# Interface swaps in a minibinder against a Fic family protein

The starting design is a 72-residue minibinder that lays two helices against a Fic family protein from Pseudomonadota. The target sequence may represent a single domain of that protein.

Target: MREAGDTDQVSDQVKMLLEAIGNSELSGSELMNALGFSHRPTFRANYLNPAMESGWLDRTQPGSPRSPTQRYRLSEKARIWLQTRNEA

Starting design: SREERKEEIRELYEEMYPNFVRIIRLYRRMRERGGEGPDEEEERELERLIAERRELRKQLERLEEELEREEQ

On the binder's first helix, F20, I23 and I24 cover a hydrophobic patch formed by target L17, A20, I21, L26, A34 and L35. Binder Y13 and Y17 meet target Q13 and M16 on one side, while binder Y27 and R31 reach the polar surface around target E30 on the other. On the second helix, I50, R53, R54 and R57 follow target residues N33 to F37, where a helix gives way to a loop.

All structures and binding effects described here come from computational prediction, not from laboratory measurement. Each step applies swaps to the best binder so far, called the reference.

## Step 1: Y17→E, F20→R, R54→F

With Y17→E, F20→R and R54→F, the binder's predicted hold on the target loosens sharply. No reliable placement emerges, so the new contacts are unknown. In the reference, binder F20 sits in the hydrophobic patch, Y17 touches target M16, and R54 hydrogen-bonds to target N33. Burying arginine's charge in the patch is plausibly costly, but any of the swaps could contribute. The reference stands.

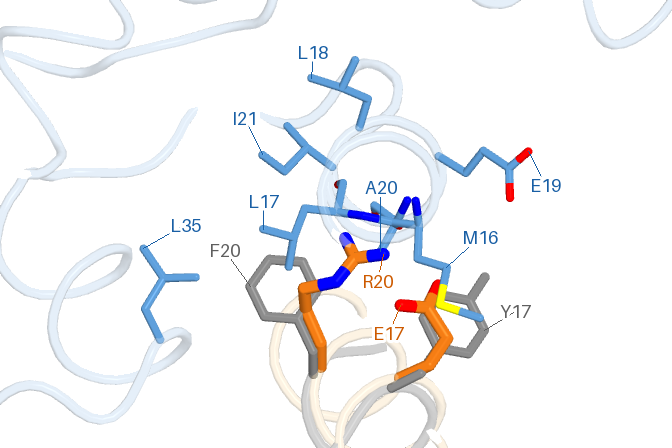
F20→R and Y17→E overlaid on the earlier pose, with old side chains in gray, new ones in orange, and target residues including M16, L17, A20 and I21 in blue. These views use one predicted model apiece and draw its polar contacts as dashes; only those that persist from model to model count as bonds in the text.

## Step 2: Y17→F, R31→L

Y17→F with R31→L is predicted to be highly unfavorable. Again the binder cannot be placed reliably, and the swaps are dropped. Binder R31 forms a salt bridge with target E30 and a hydrogen bond to the backbone of target E25. Leucine may be ill suited to this charged surface, although its effect cannot be separated from the loss of the hydroxyl on binder Y17.

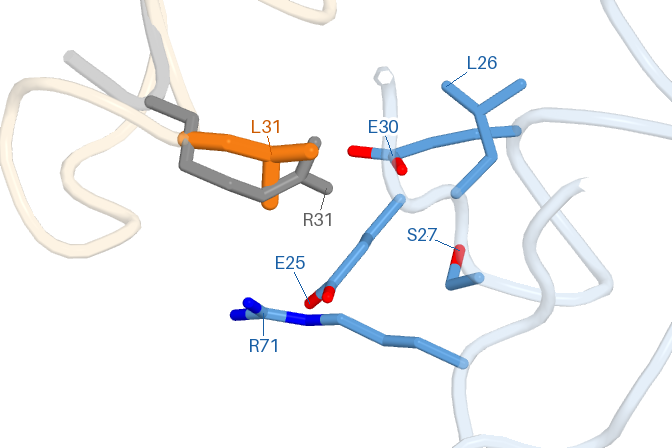
R31→L overlaid on the earlier pose, near target E25, E30 and R71.

## Step 3: Y13→L, R53→Q

The Y13→L, R53→Q variant is predicted to bind better than the reference, and replaces it. Binder L13 only grazes target Q13, against which the tyrosine rested. Binder Q53 keeps the hydrogen bond to the backbone of target A34 but gives up arginine's contacts with target L35 and G36. These sparser contacts do not explain the gain.

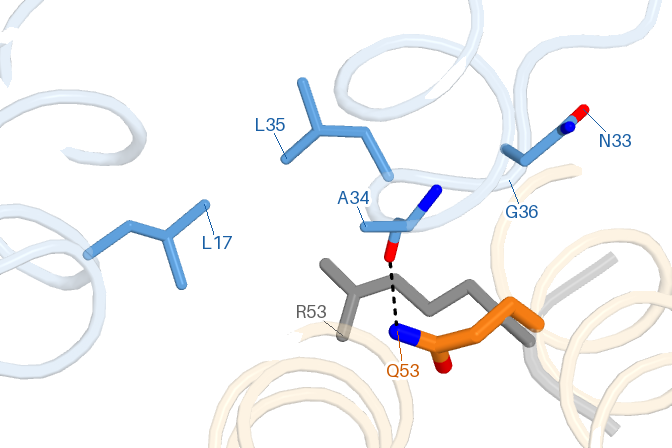
R53→Q beside target A34, L35 and G36.

## Step 4: F20→V, R31→K

Introduced into the reference, F20→V and R31→K produce a gain in predicted binding, and both are carried forward. Binder V20 retains target A20 and A34, adds target M16, and no longer reaches target L17, I21 or L35. Binder I24 gains contact with target A20 and I21. Binder K31 keeps the salt bridge to target E30 and restores the backbone hydrogen bond to target E25, which the previous reference lacks. The helix may settle more snugly, though neither swap is isolated.

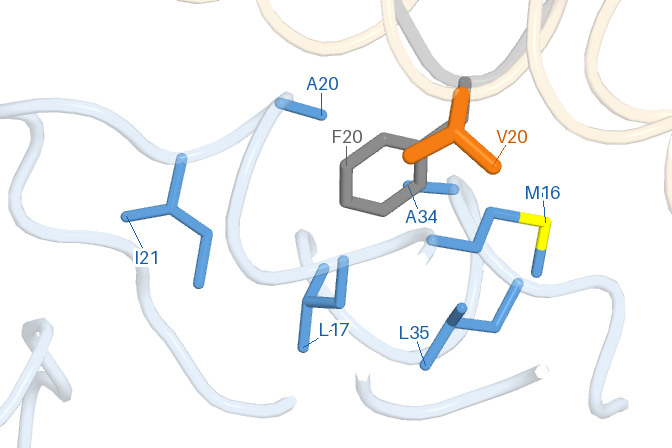
F20→V among target M16, L17, A20, I21, A34 and L35.

## Step 5: I23→A, Y27→R

For I23→A with Y27→R, the computed verdict is a large loss. The variant has no dependable pose and is discarded. In the reference, binder I23 covers target A34, while Y27 lies against target E30 and hydrogen-bonds to target N33. Removing a branched side chain and an aromatic ring together may leave too little surface to seat the helix.

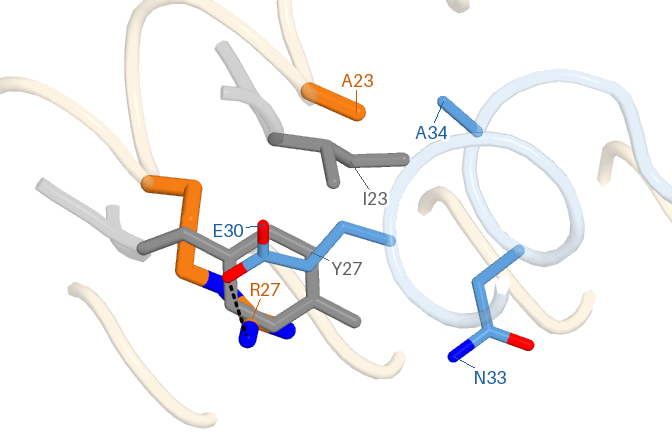
Y27→R and I23→A with target E30, N33 and A34.

## Step 6: Y17→K, E42→D, R57→Q

Predicted binding after Y17→K, E42→D and R57→Q is stronger, and this variant becomes the reference. Binder K17 stays against target M16 but loses the tyrosine's contacts with target E19. Binder Q57 does what arginine did, hydrogen-bonding to target Q13 and the target L35 backbone while lying along target G36 and F37. Binder position 42 makes no lasting contact either way.

Elsewhere, binder L13 shifts from target Q13 to target M16, which the binder's own M16 now also touches, and binder R28 loses a hydrogen bond to target S24. No single change clearly accounts for the gain.

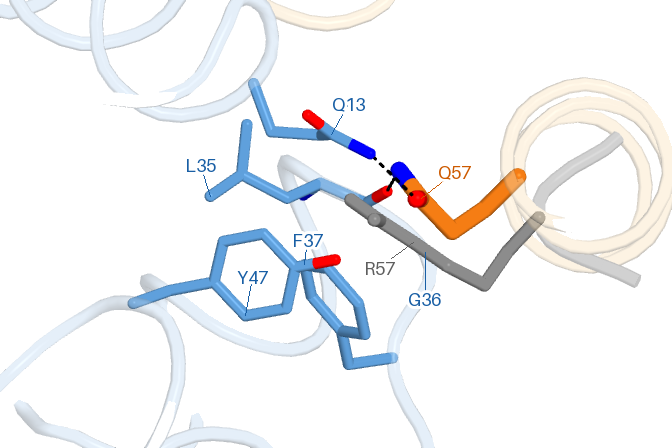
R57→Q beside target Q13, L35, G36 and F37.

## Step 7: K31→E, E64→M

With K31→E and E64→M, the modelled hold on the target is essentially unchanged, so the reference stays. Binder E31 trades lysine's bonds to target E25 and E30 for a salt bridge with target R71, suggesting that this site offers a partner for either charge. Binder M64 removes a negative charge near target D12, and binder R28 regains target S24, without net benefit.

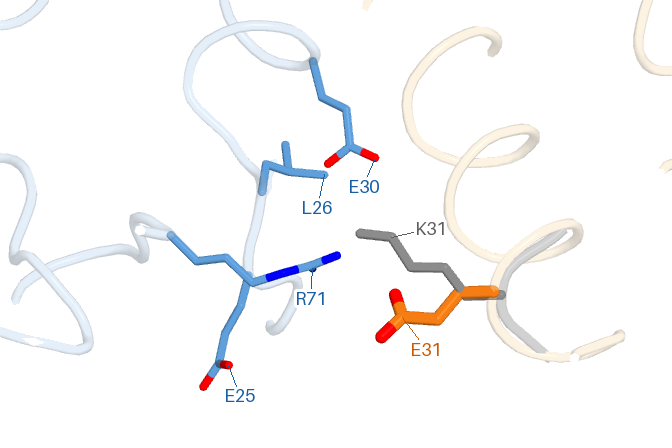
K31→E with target E25, E30 and R71.

## Step 8: I24→A, E71→Y

I24→A with E71→Y is computed to be strongly unfavorable and is not kept. Binder A24 still touches target A20 but falls short of target L26. Binder V21 loses target A20, and binder Q57 loses its hydrogen bond to target Q13. Binder position 71 has no stable contact before or after, so a gap over the hydrophobic patch is a plausible, unconfirmed cause.

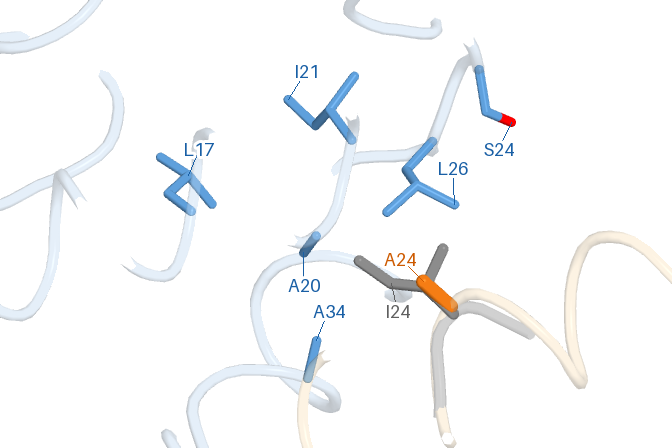
I24→A facing target A20, I21 and L26.

## Step 9: I23→V, R54→K

Compared with the reference, the I23→V, R54→K variant is judged about equivalent in predicted binding and is not adopted. Both swaps preserve chemistry and contacts: binder V23 still covers target A34, and binder K54 still rests on target G36.

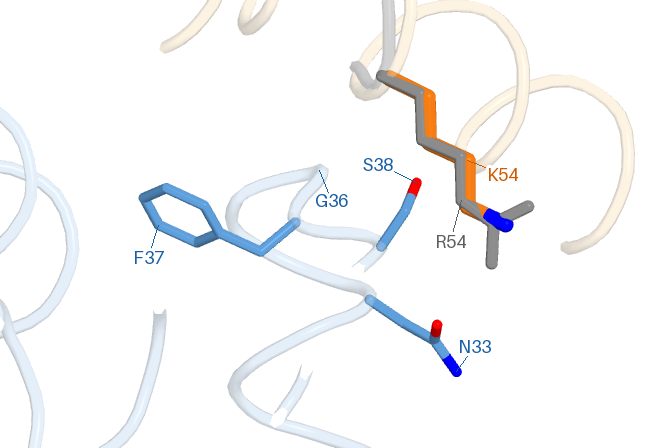
R54→K near target N33, G36 and F37.

## Step 10: Y27→L, I50→N

Placed in the reference, Y27→L and I50→N produce a loss in predicted binding and are dropped. Binder L27 touches target E30 but cannot hydrogen-bond to target N33, which binder N50 only brushes where isoleucine sat against it. Binder Q57 also loses its bond to the target L35 backbone. Poorer coverage around target N33 may underlie the loss.

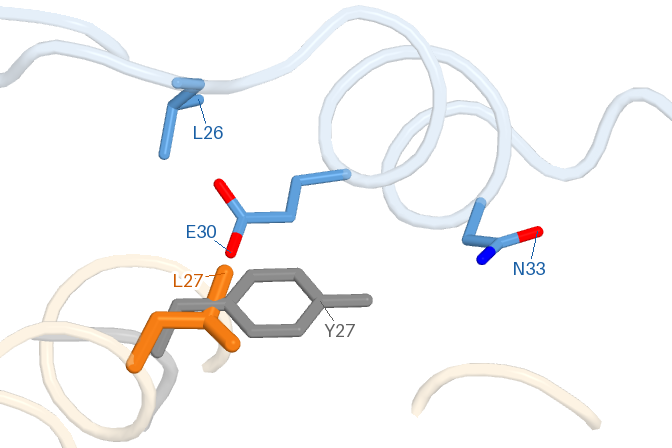
Y27→L beside target L26, E30 and N33.

## Step 11: R28→K, Q53→N, R54→I

For R28→K, Q53→N and R54→I, the predicted verdict is roughly neutral, leaving the reference in place. Binder N53 keeps the bond to the target A34 backbone, and binder I54 keeps contact with target G36, suggesting that this position needs no charge. Binder position 28 loses a marginal contact with target S24, and binder V20 slips off target A20.

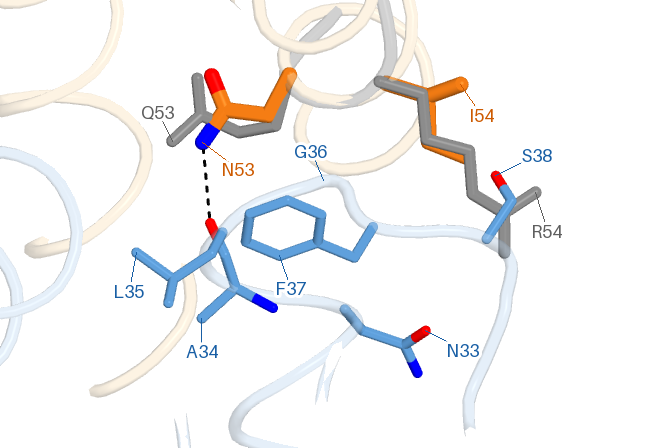
Q53→N and R54→I along target N33 to S38.

## Step 12: L13→F, I50→M

Expected binding after L13→F and I50→M is about the same, and neither is kept. Binder F13 adds target Q13 to its contacts with target D12 and M16, binder M50 remains against target N33, and binder V20 reaches target L17. The extra contact brings no evident advantage.

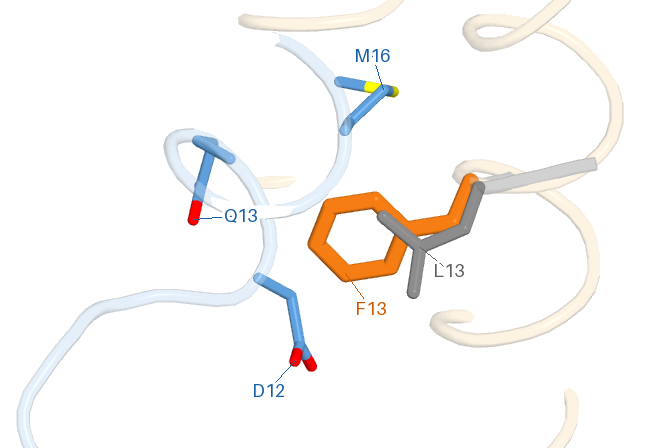
L13→F near target D12, Q13 and M16.

## Step 13: I23→K, I24→G

With I23→K and I24→G, the predicted hold loosens drastically. The variant finds no credible placement and is discarded. The two isoleucines cover target A34, A20 and L26. Lysine brings charge to this nonpolar surface, while glycine removes a side chain and tends to destabilize helices, so either could be responsible.

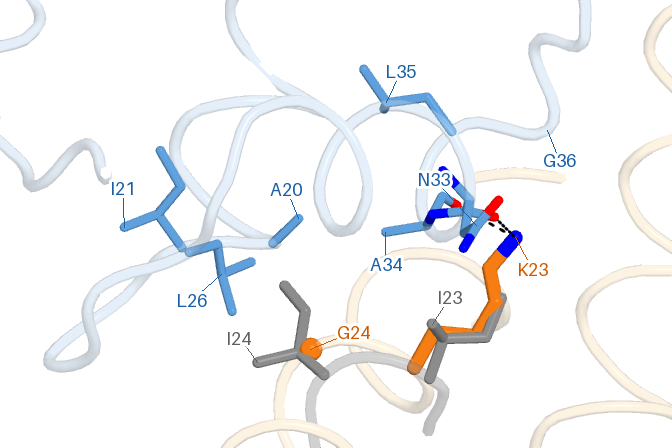
I23→K and I24→G with target A20, L26 and A34.

## Step 14: Y27→M, Q57→A, E65→A

The combination of Y27→M, Q57→A and E65→A is modelled as very unfavorable, and the reference stands. Binder M27 still meets target E30, and binder A57 still meets target G36 and F37, but the hydrogen bonds to target N33, Q13 and L35 disappear. Binder position 65 makes no sustained contact. New contacts elsewhere, including binder E61 with target F37, apparently cannot make up for the missing ring and amide, whose separate roles are unresolved.

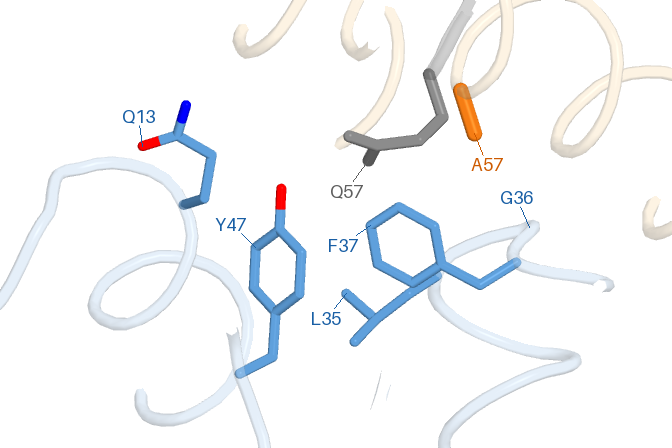
Q57→A beside target Q13, L35, G36 and F37.

## Step 15: I9→G, E64→A

The I9→G, E64→A variant is predicted to bind about as well as the reference, which is retained. Binder position 9 has no persistent contact in either form. Binder A64 removes the like charge near target D12, while binder Y27 and R28 gain target L26 and S24, respectively. As in step 7, the repulsion appears to matter little.

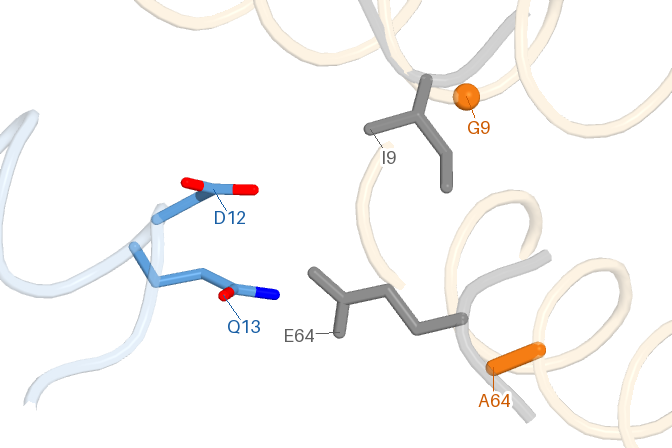
E64→A and I9→G with target D12 and Q13.

## Step 16: K31→E, I50→L, Q53→N

Introduced together, K31→E, I50→L and Q53→N produce almost no net change in predicted binding and are not carried forward. Binder E31 again pairs with target R71, L50 touches target N33, and N53 bonds to the target A34 backbone. Among other shifts, binder Y27 loses its hydrogen bond to target N33, suggesting that this bond alone is dispensable.

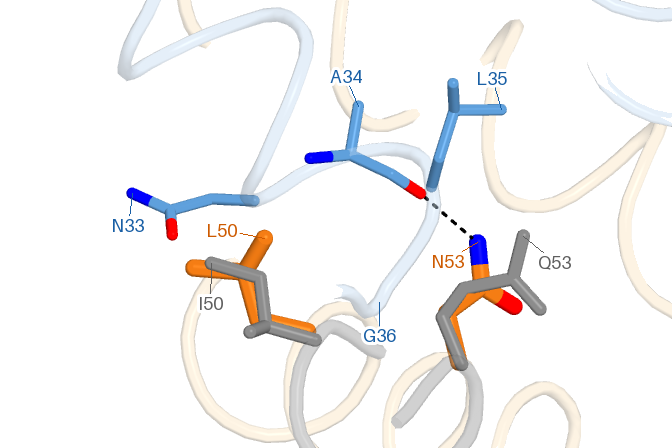
Q53→N and I50→L along target N33 to G36.

## Step 17: I9→K, E64→A

For I9→K with E64→A, the computed verdict is about neutral, and the reference remains. Binder K9 forms a new salt bridge with target D12, and binder A64 removes the nearby negative charge. Better charge matching may count for little at this edge, where water probably competes.

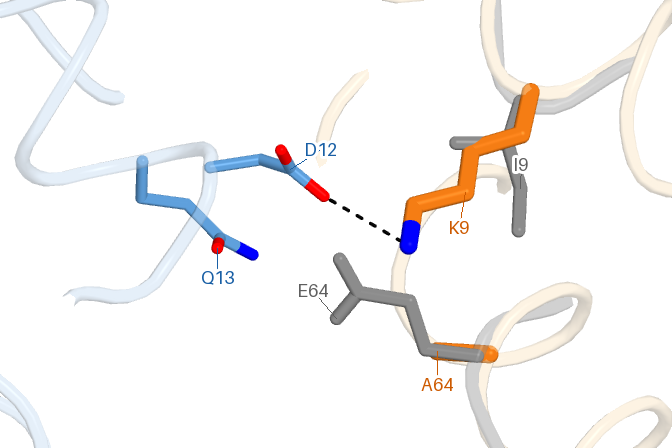
I9→K and E64→A with target D12 and Q13.

## Step 18: L13→I, L60→F

Modelled binding after L13→I and L60→F is much the same, so neither is adopted. Binder I13 keeps target D12 and M16, binder F60 keeps target Q13, and binder Q53 gains contact with target L35 and G36. Both swapped positions seem to accept different hydrophobic shapes.

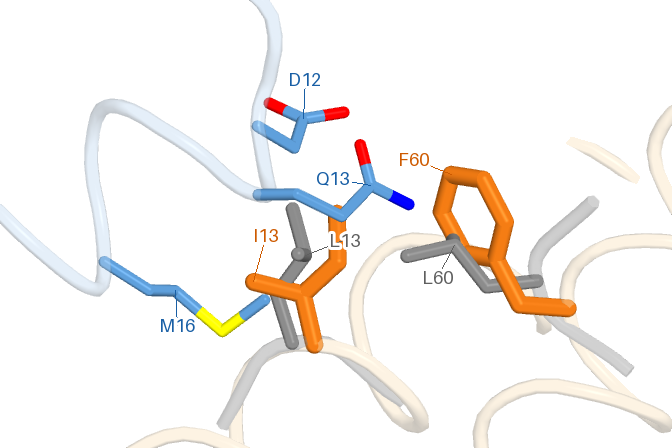
L13→I and L60→F near target D12, Q13 and M16.

## The final design

The best design overall comes from step 6 and is predicted to bind far better than the start, with a confidently modelled interface. It carries Y13→L, Y17→K, F20→V, R31→K, E42→D, R53→Q and R57→Q.

Final design: SREERKEEIRELLEEMKPNVVRIIRLYRRMKERGGEGPDEEDERELERLIAEQRELQKQLERLEEELEREEQ

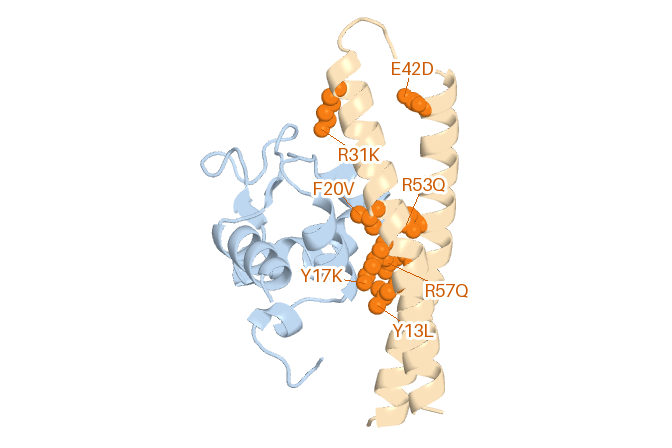
The final complex, with the target in pale blue, the binder in pale orange, and side chains that differ from the start as orange spheres.

## What the target wants from a binder

Because every step combines swaps, preferences at single positions are inferences. On the binder's first helix, the predictions favor medium-sized hydrophobic side chains over target A20, L26 and A34: valine at 20, isoleucine or valine at 23, and isoleucine at 24. They also favor tyrosine at 27, since every variant replacing it fares worse, and a charge of either sign at 31. Near target M16, binder position 13 accepts several hydrophobic residues, and lysine serves at 17.

On the second helix, the predictions favor amides that hydrogen-bond to the backbone of target A34 and L35: glutamine or asparagine at binder position 53, and glutamine at 57. Hydrophobic side chains suit binder positions 50 and 60, position 54 is fairly permissive, and tuning charge at 9 and 64 brings no predicted gain.

The changes to avoid are those that accompany predicted losses: positive charge at binder position 20 or 23, alanine at 23, 24 or 57, glycine at 24, leucine at 31, asparagine at 50, and loss of the ring at 27.